The target is a DUF1877 domain-containing protein from Mycobacterium talmoniae.

Target sequence: MGVKYEYFLAETDESAAQMLETGPTDGVLGPDPVTELVSLEAILKGLDPSSDEAMLLMSRPGHGRTLANDGTDSVMILGVLDEAVSLIATAEPDRITSAMQPWAETEELAGRVTAAELAEVTEILRALFERALVANGGVYVRLSL

Starting binder sequence: MKKSRFDESYTDIDYILLLKLMGIIEEVQSPKPDSEDRKKAIEEMIEKYKEIKKIKKEFYKNQ

Folding the sequences together gives this model.
Amino acid sequence: MGVKYEYFLAETDESAAQMLETGPTDGVLGPDPVTELVSLEAILKGLDPSSDEAMLLMSRPGHGRTLANDGTDSVMILGVLDEAVSLIATAEPDRITSAMQPWAETEELAGRVTAAELAEVTEILRALFERALVANGGVYVRLSL
Amino acid sequence: MKKSRFDESYTDIDYILLLKLMGIIEEVQSPKPDSEDRKKAIEEMIEKYKEIKKIKKEFYKNQ
């Protein structure tokens, strides 16, 4: 038993919030968008992911914004910052490849996945994020127990 | 160990600590931008996040 993070695209925060009960049909399981994904952002920005400077990314306006929540806090819809979507979608492939091992080694991931497993998920996530940019939409996460 | 996926490695402790962190992050947003109150809230967030990471590390060390 544990939490899952389903990444999906939607046109607006309002349309994403409507996915609370049913969930997206083509969601991608991935890392915690509030902390673990931020470690990737930090690495792509050339920051040490363990530094206070990297932790400041969590203070950006709208980070971790909750768009919908059931009454028992067992299911939520979160927004991913457009800045994060753009950074991850548009980073050069070699930068993404180089980031996988340092990302796997972060305290946030705690050894739960290998760099190879991260690379596989990241390519799927990058494709999703690119589609969100093309559609002029956003990326969202359905968090569920 | 072949079937490694994100959702298979998360437990209830990850969720409990995430909810706590999300509350702290939300409180950073209340003070006016560039105010001393926001700077203090951010410092507290960083301190609390470091504590949360220690708790998770201790929990998974005992698994």

Every structure and binding effect described here is a computer prediction, not a measurement.

## Mutant 1: D12M/Y49N

Problem: In the binder's first helix, Asp12 grazes target Met1 and Gly2. In its second, Tyr49 lies against target Thr35, Met55 and Met58 and hydrogen-bonds to Glu108. What does D12M/Y49N do?

Solution: It ranks far worse than the starting design, which is kept. No reliable bound structure emerges. Losing the large ring against the target's methionines is a plausible cause, but the two changes cannot be separated.

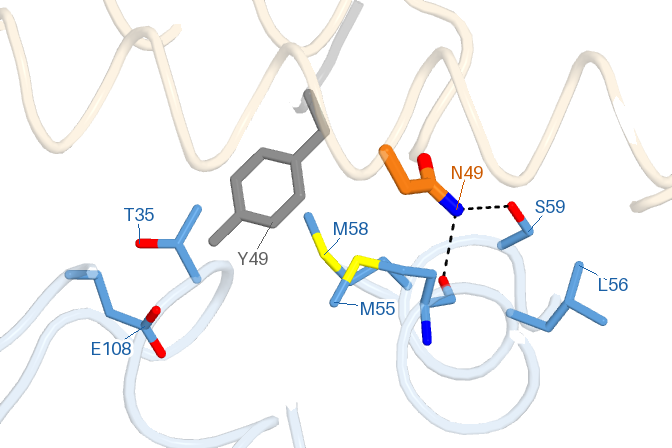
Y49N beside target Thr35, Met55, Met58 and Glu108, with the old side chain gray, the new one orange and target residues blue. Each close-up shows one of several predicted models, with close polar atoms joined by dashes; a bond that most other predictions lack is treated as absent in the text.

## Mutant 2: Y15H/M22I

Problem: On the binder's first helix, Tyr15 touches target Val3, Leu143 and Leu145 and hydrogen-bonds to the Asp73 backbone. Binder Met22 meets target Val34, Met76 and Leu78. How does Y15H/M22I fare?

Solution: The pair is predicted to be helpful, and this becomes the best design so far. His15 keeps the tyrosine's contacts, Ile22 retains only target Leu78, and binder Leu19 now reaches target Asp73. Shorter side chains may let the helix settle more comfortably, though neither change can be credited alone.

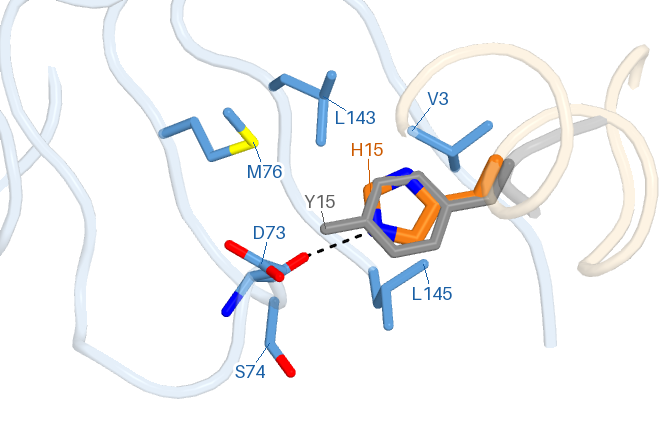
Y15H with target Val3, Asp73, Leu143 and Leu145.

## Mutant 3: K20E

Problem: Binder Lys20, in the first helix, makes no lasting contact with the target. Does reversing its charge with K20E matter?

Solution: The mutant ranks about level with the best design so far and is not kept. Glu20 also stays clear of the target, which probably explains the indifference. Elsewhere, binder Lys53 comes to rest against target Glu107.

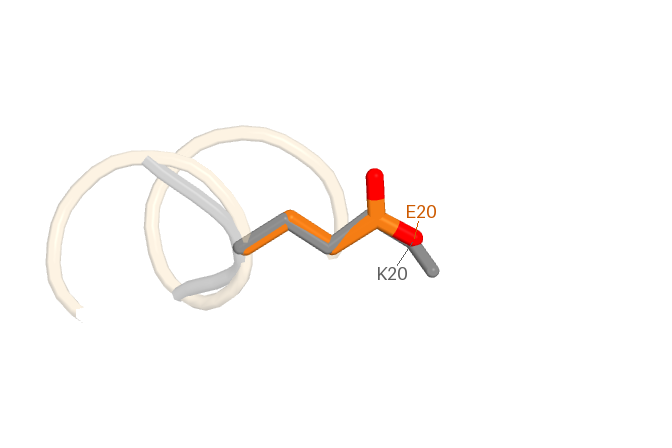
K20E, with no target residue near enough to show.

## Mutant 4: S9I/Y10A

Problem: In the binder's opening loop, Ser9 touches target Arg112 and forms a backbone hydrogen bond with it. Binder Tyr10 sits among target Val3, Tyr5, Glu36 and Arg112, hydrogen-bonding to Glu36. What follows from S9I/Y10A?

Solution: It is expected to reduce affinity and is dropped. Neither new residue holds steady contact, and the salt bridge from binder Asp14 to target Arg112 disappears, along with some packing by binder Asp7 and His15. Removing the well-surrounded ring probably loosens this region, although Ile9 may contribute.

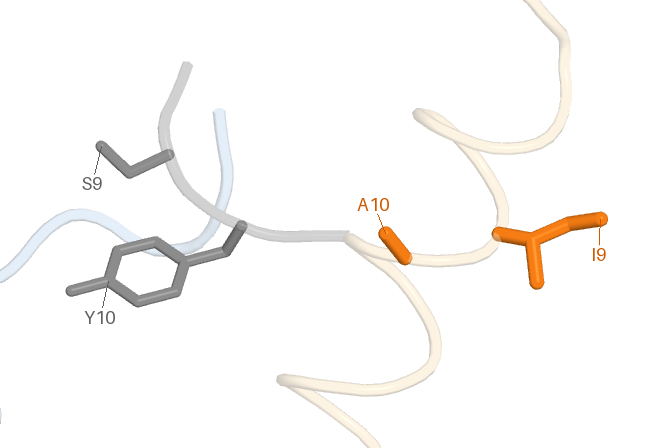
S9I/Y10A, with the earlier binder overlaid on the new pose and no target residue close enough to draw.

## Mutant 5: M45W

Problem: Met45, in the binder's second helix, rests on the target's helical Met58 and Ser59. What happens with the bulkier M45W?

Solution: The change is predicted to be very harmful and is rejected. Trp45 touches target Met55 and Met58, while binder Ile25 loses target Met58 and His63, and binder Leu18 loses target Asp32. The large ring seems to disturb neighboring packing, a cost that new hydrogen bonds from binder Gln29 do not repay.

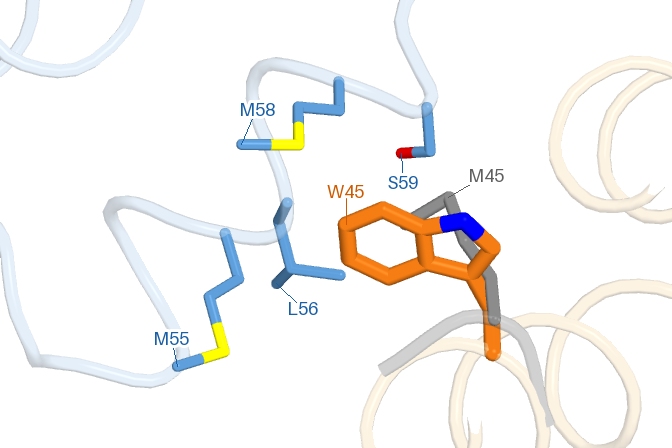
M45W near target Met55, Leu56, Met58 and Ser59.

## Mutant 6: F6W

Problem: From the binder's opening loop, Phe6 nestles among target Gly30, Pro31, Val113, Leu118 and Val121. How does this patch respond to F6W?

Solution: The change is predicted to be harmless but brings no gain, so Phe6 stays. Trp6 keeps those partners and adds target Leu29. This largely nonpolar patch appears about equally well served by either aromatic side chain.

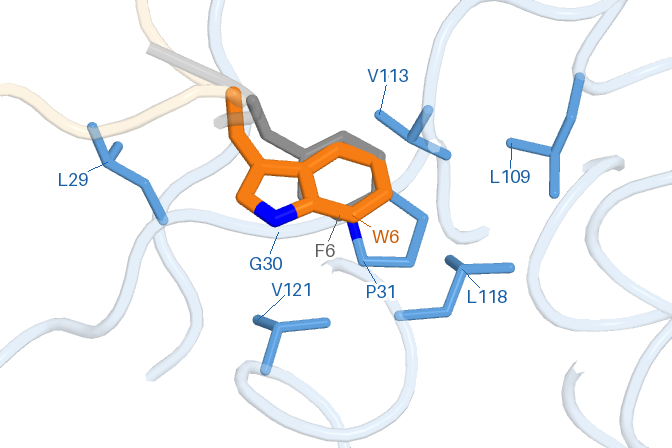
F6W among target Leu29, Gly30, Pro31, Val113, Leu118 and Val121.

## Mutant 7: R5K/Q29Y

Problem: Binder Arg5, in the opening loop, touches target Val113 and forms a salt bridge with Glu117. Binder Gln29, in the first helix, hydrogen-bonds to the backbone of target Ser59. What is the effect of R5K/Q29Y?

Solution: This is a much poorer predicted binder, and neither change is kept. It cannot be placed on the target with confidence. Because lysine preserves the positive charge, Q29Y is the likelier cause, but this pair alone cannot show that.

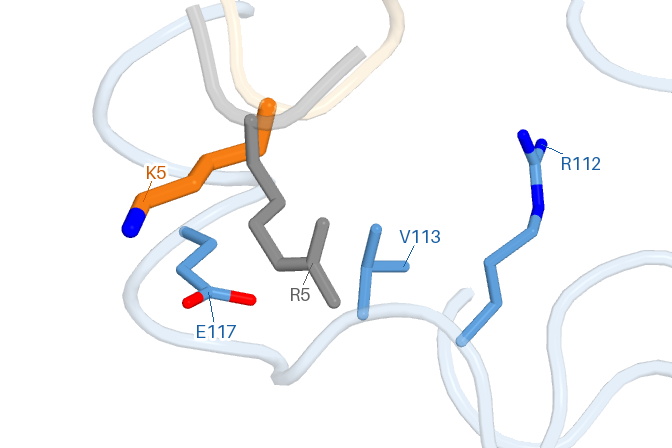
R5K alongside target Arg112, Val113 and Glu117.

## Mutant 8: L18Y/M45A

Problem: Leu18, in the binder's first helix, contacts target Tyr5, Asp32 and Val34, while binder Met45 contacts target Met58 and Ser59. What if L18Y/M45A enlarges one and shrinks the other?

Solution: Predicted affinity hardly moves, and the best design so far stands. Tyr18 additionally reaches target Leu78 and Leu143, whereas Ala45 only brushes target Ser59. Binder Leu21 picks up target Thr35 and Met58 as binder Ile25 lets go of Met58. Gains and losses may cancel, or each change may matter little.

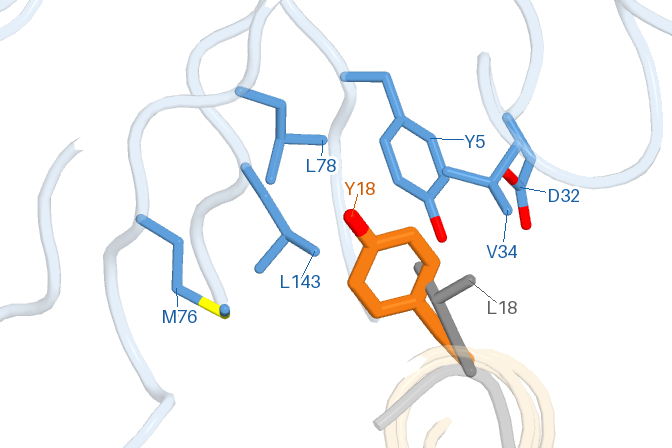
L18Y with target Tyr5, Asp32, Val34, Leu78 and Leu143.

## Mutant 9: Q29Y

Problem: Binder Gln29 offers its amide to the backbone of target Ser59, where a helix gives way to a loop. What does Q29Y do alone?

Solution: It ranks far worse and is discarded. Again no trustworthy bound arrangement is found, so this change could by itself account for mutant 7. A slim, flexible amide probably suits this stretch of backbone better than a rigid ring does.

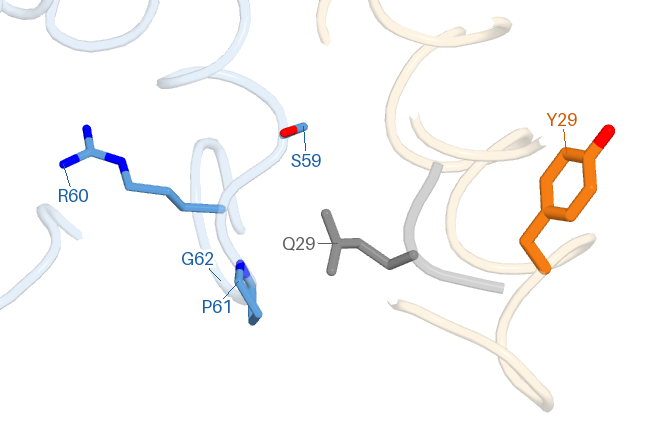
Q29Y overlaid on the earlier design's pose, near target Ser59, Arg60, Pro61 and Gly62.

## Mutant 10: R5Y

Problem: Binder Arg5 lies against target Val113 and pairs its charge with target Glu117. How does the uncharged R5Y compare?

Solution: The ranking is essentially unchanged, and Arg5 remains. Tyr5 touches target Val113 and hydrogen-bonds to Arg112, which loses binder Ser9 but gains binder Tyr60 as a neighbor. The salt bridge seems replaceable, perhaps because these new contacts compensate.

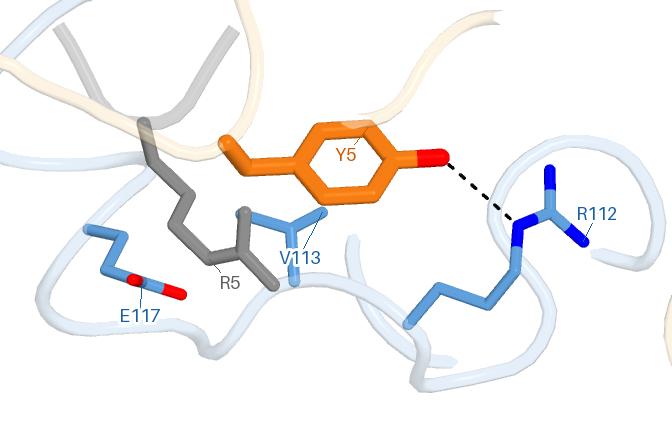
R5Y beside target Arg112, Val113 and Glu117.

## Mutant 11: I25M/K50Y

Problem: Ile25, in the binder's first helix, leans on target Met58 and His63. Lys50, in its second, touches target Met55 and forms a salt bridge with Asp52. Where does I25M/K50Y rank?

Solution: It ranks far worse than the best design so far and is set aside. Met25 adds target Val34, while Tyr50 keeps target Met55 and hydrogen-bonds to Asp52 and the Ser50 backbone. Binder Gln29 switches backbone partners. These contacts do not readily explain so large a drop, though the lost charge pair or methionine's greater flexibility could play a part.

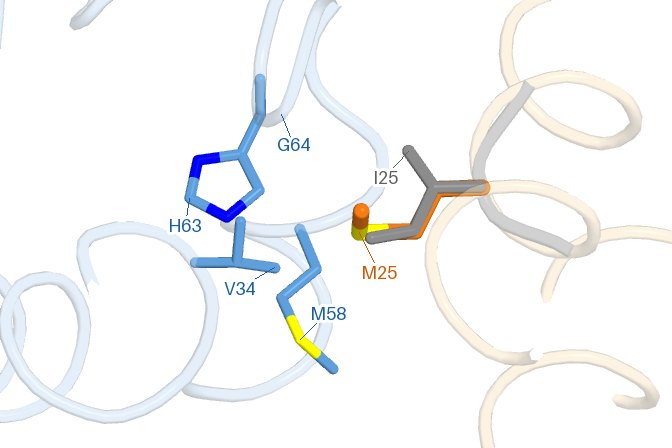
I25M near target Val34, Met58, His63 and Gly64.

## Mutant 12: E26K

Problem: Binder Glu26, in the first helix, only skims target Thr66. What comes of the charge reversal E26K?

Solution: It is predicted to be neutral and is not carried forward. Lys26 has no stable partner on the target, and binder Gln29 gains a hydrogen bond to the backbone of target Arg60. Position 26 seems too peripheral for its charge to count.

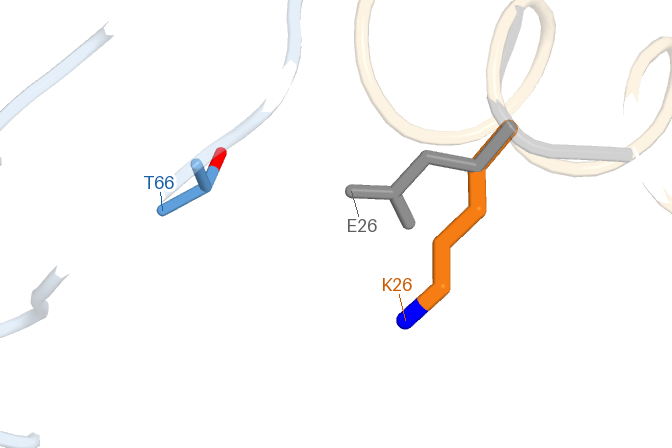
E26K with target Thr66.

## Mutant 13: I25W/E26H

Problem: Binder Ile25 meets target Met58 and His63, and binder Glu26 lies just within reach of target Thr66. What happens when I25W/E26H puts rings at both positions?

Solution: The pair is expected to reduce affinity sharply and is not adopted. Trp25 spreads onto target Val34, Thr35 and Gly64 as well, His26 finds no steady contact, and binder Leu18 trades target Asp32 for Leu143. Since position 26 tolerates lysine, suspicion falls on Trp25, without proof. Like methionine, it may fit less well than compact isoleucine despite touching more.

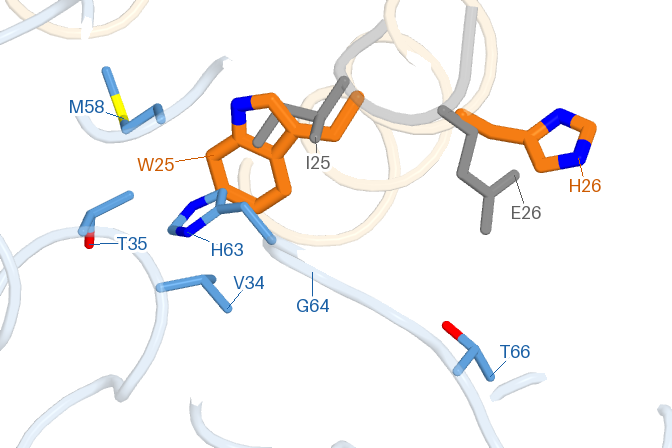
I25W/E26H among target Val34, Thr35, Met58, His63, Gly64 and Thr66.

## Mutant 14: S4T

Problem: Ser4, near the binder's amino terminus, touches Leu29 in a target loop. Does the extra methyl group of S4T make a difference?

Solution: The change is expected to enhance affinity and joins Y15H/M22I in the best design so far. Thr4 hydrogen-bonds to the backbone of target Leu29 and touches Val121. Binder Met1 now meets target Glu6 and Leu29, and binder Lys2 pairs backbone to backbone with target Gly27. By offering both a hydroxyl and a small nonpolar surface, threonine probably helps seat the terminus along the target.

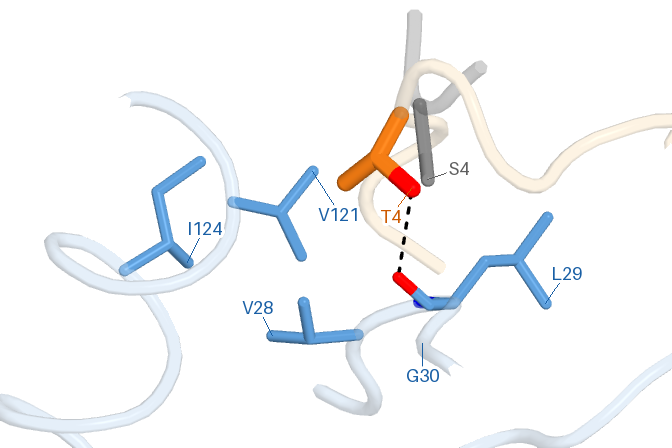
S4T with target Val28, Leu29, Gly30, Val121 and Ile124.

## Mutant 15: Y49F

Problem: Binder Tyr49 covers target Thr35, Met55 and Met58, and its hydroxyl bonds to target Glu108. What happens when Y49F removes that hydroxyl?

Solution: The mutant is about as good a predicted binder as the best design so far, so Tyr49 is retained. Phe49 keeps those partners except Glu108, and binder Lys53 loses its salt bridge to target Glu107. The ring appears to matter more than the hydrogen bond, consistent with the poor showing of D12M/Y49N.

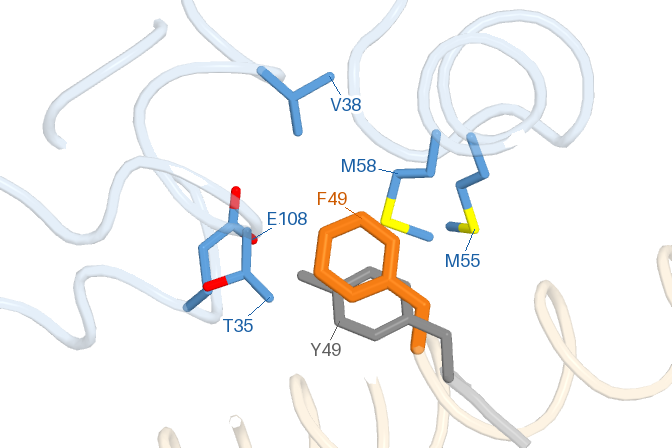
Y49F beside target Thr35, Met55, Met58 and Glu108.

## Mutant 16: E44Q

Problem: Binder Glu44, in the second helix, has no persistent target partner. What does removing its charge with E44Q do?

Solution: No real shift in affinity is predicted, and the change is left out. Gln44 does not engage the target either, so the interface presumably senses little difference.

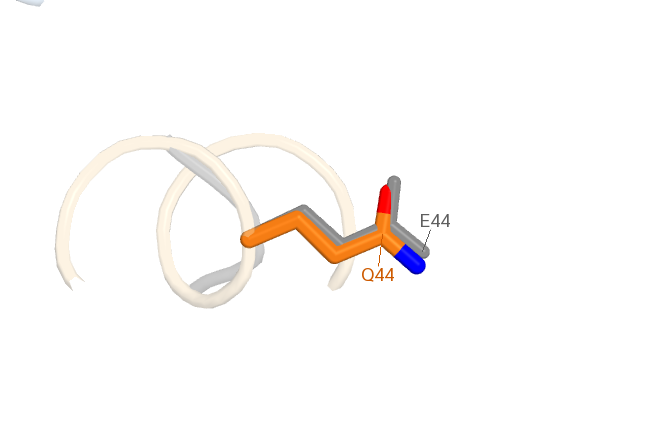
E44Q, with no target residue within drawing range.

## Mutant 17: I42S

Problem: Ile42, in the binder's second helix, rests against target Ser59. How does the small, polar replacement I42S fare?

Solution: It ranks about the same and is not taken up. Ser42 makes only glancing contact with target Leu56, which binder Ile46 now touches. Binder Gln29 moves from the backbone of target Ser59 to those of Arg60 and His63, while binder Ile22 and Ile25 lose some packing. This part of the interface seems able to readjust at little cost.

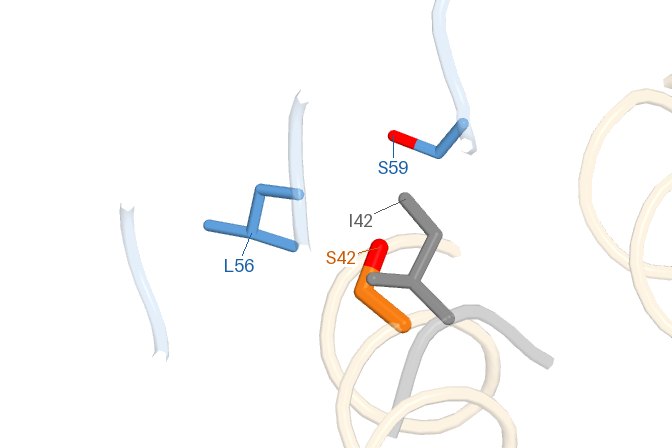
I42S near target Leu56 and Ser59.

## What the predictions favor

The best design overall carries S4T/Y15H/M22I. It ranks better than the start, and its interface is modelled with confidence.

Final sequence: MKKTRFDESYTDIDHILLLKLIGIIEEVQSPKPDSEDRKKAIEEMIEKYKEIKKIKKEFYKNQ

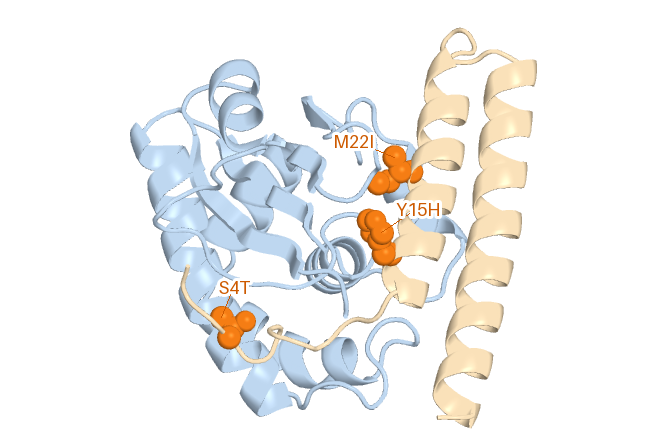
The whole final complex, with the target pale blue, the binder pale orange and the S4T/Y15H/M22I side chains as orange spheres.

In the binder's opening loop, the predictions favor threonine at position 4, between target Leu29 and Val121, and an aromatic side chain at 6 for the nonpolar patch around target Pro31 and Leu118. They also favor keeping Ser9 and Tyr10, tested only together, beside target Arg112 and Glu36.

Along the first helix, they favor His15 and Ile22 as a pair, facing target Asp73 and Leu78, with compact Ile25 against target Met58 and His63. Gln29 supplies an amide for the target backbone near Ser59. On the second helix, they favor a ring at 49 over target Met55 and Met58, with or without a hydroxyl, and possibly a positive charge at 50 opposite target Asp52.

Binder positions 5, 20, 26, 42 and 44 accept the single changes tried, without predicted gain. The clearest things to avoid are tyrosine at 29 and tryptophan at 45. Paired changes also warn, less directly, against enlarging residue 25 or stripping the rings from 10 and 49. Around target Met58 and Ser59, the predictions favor side chains of modest size over bulkier ones, even when those touch more of the target.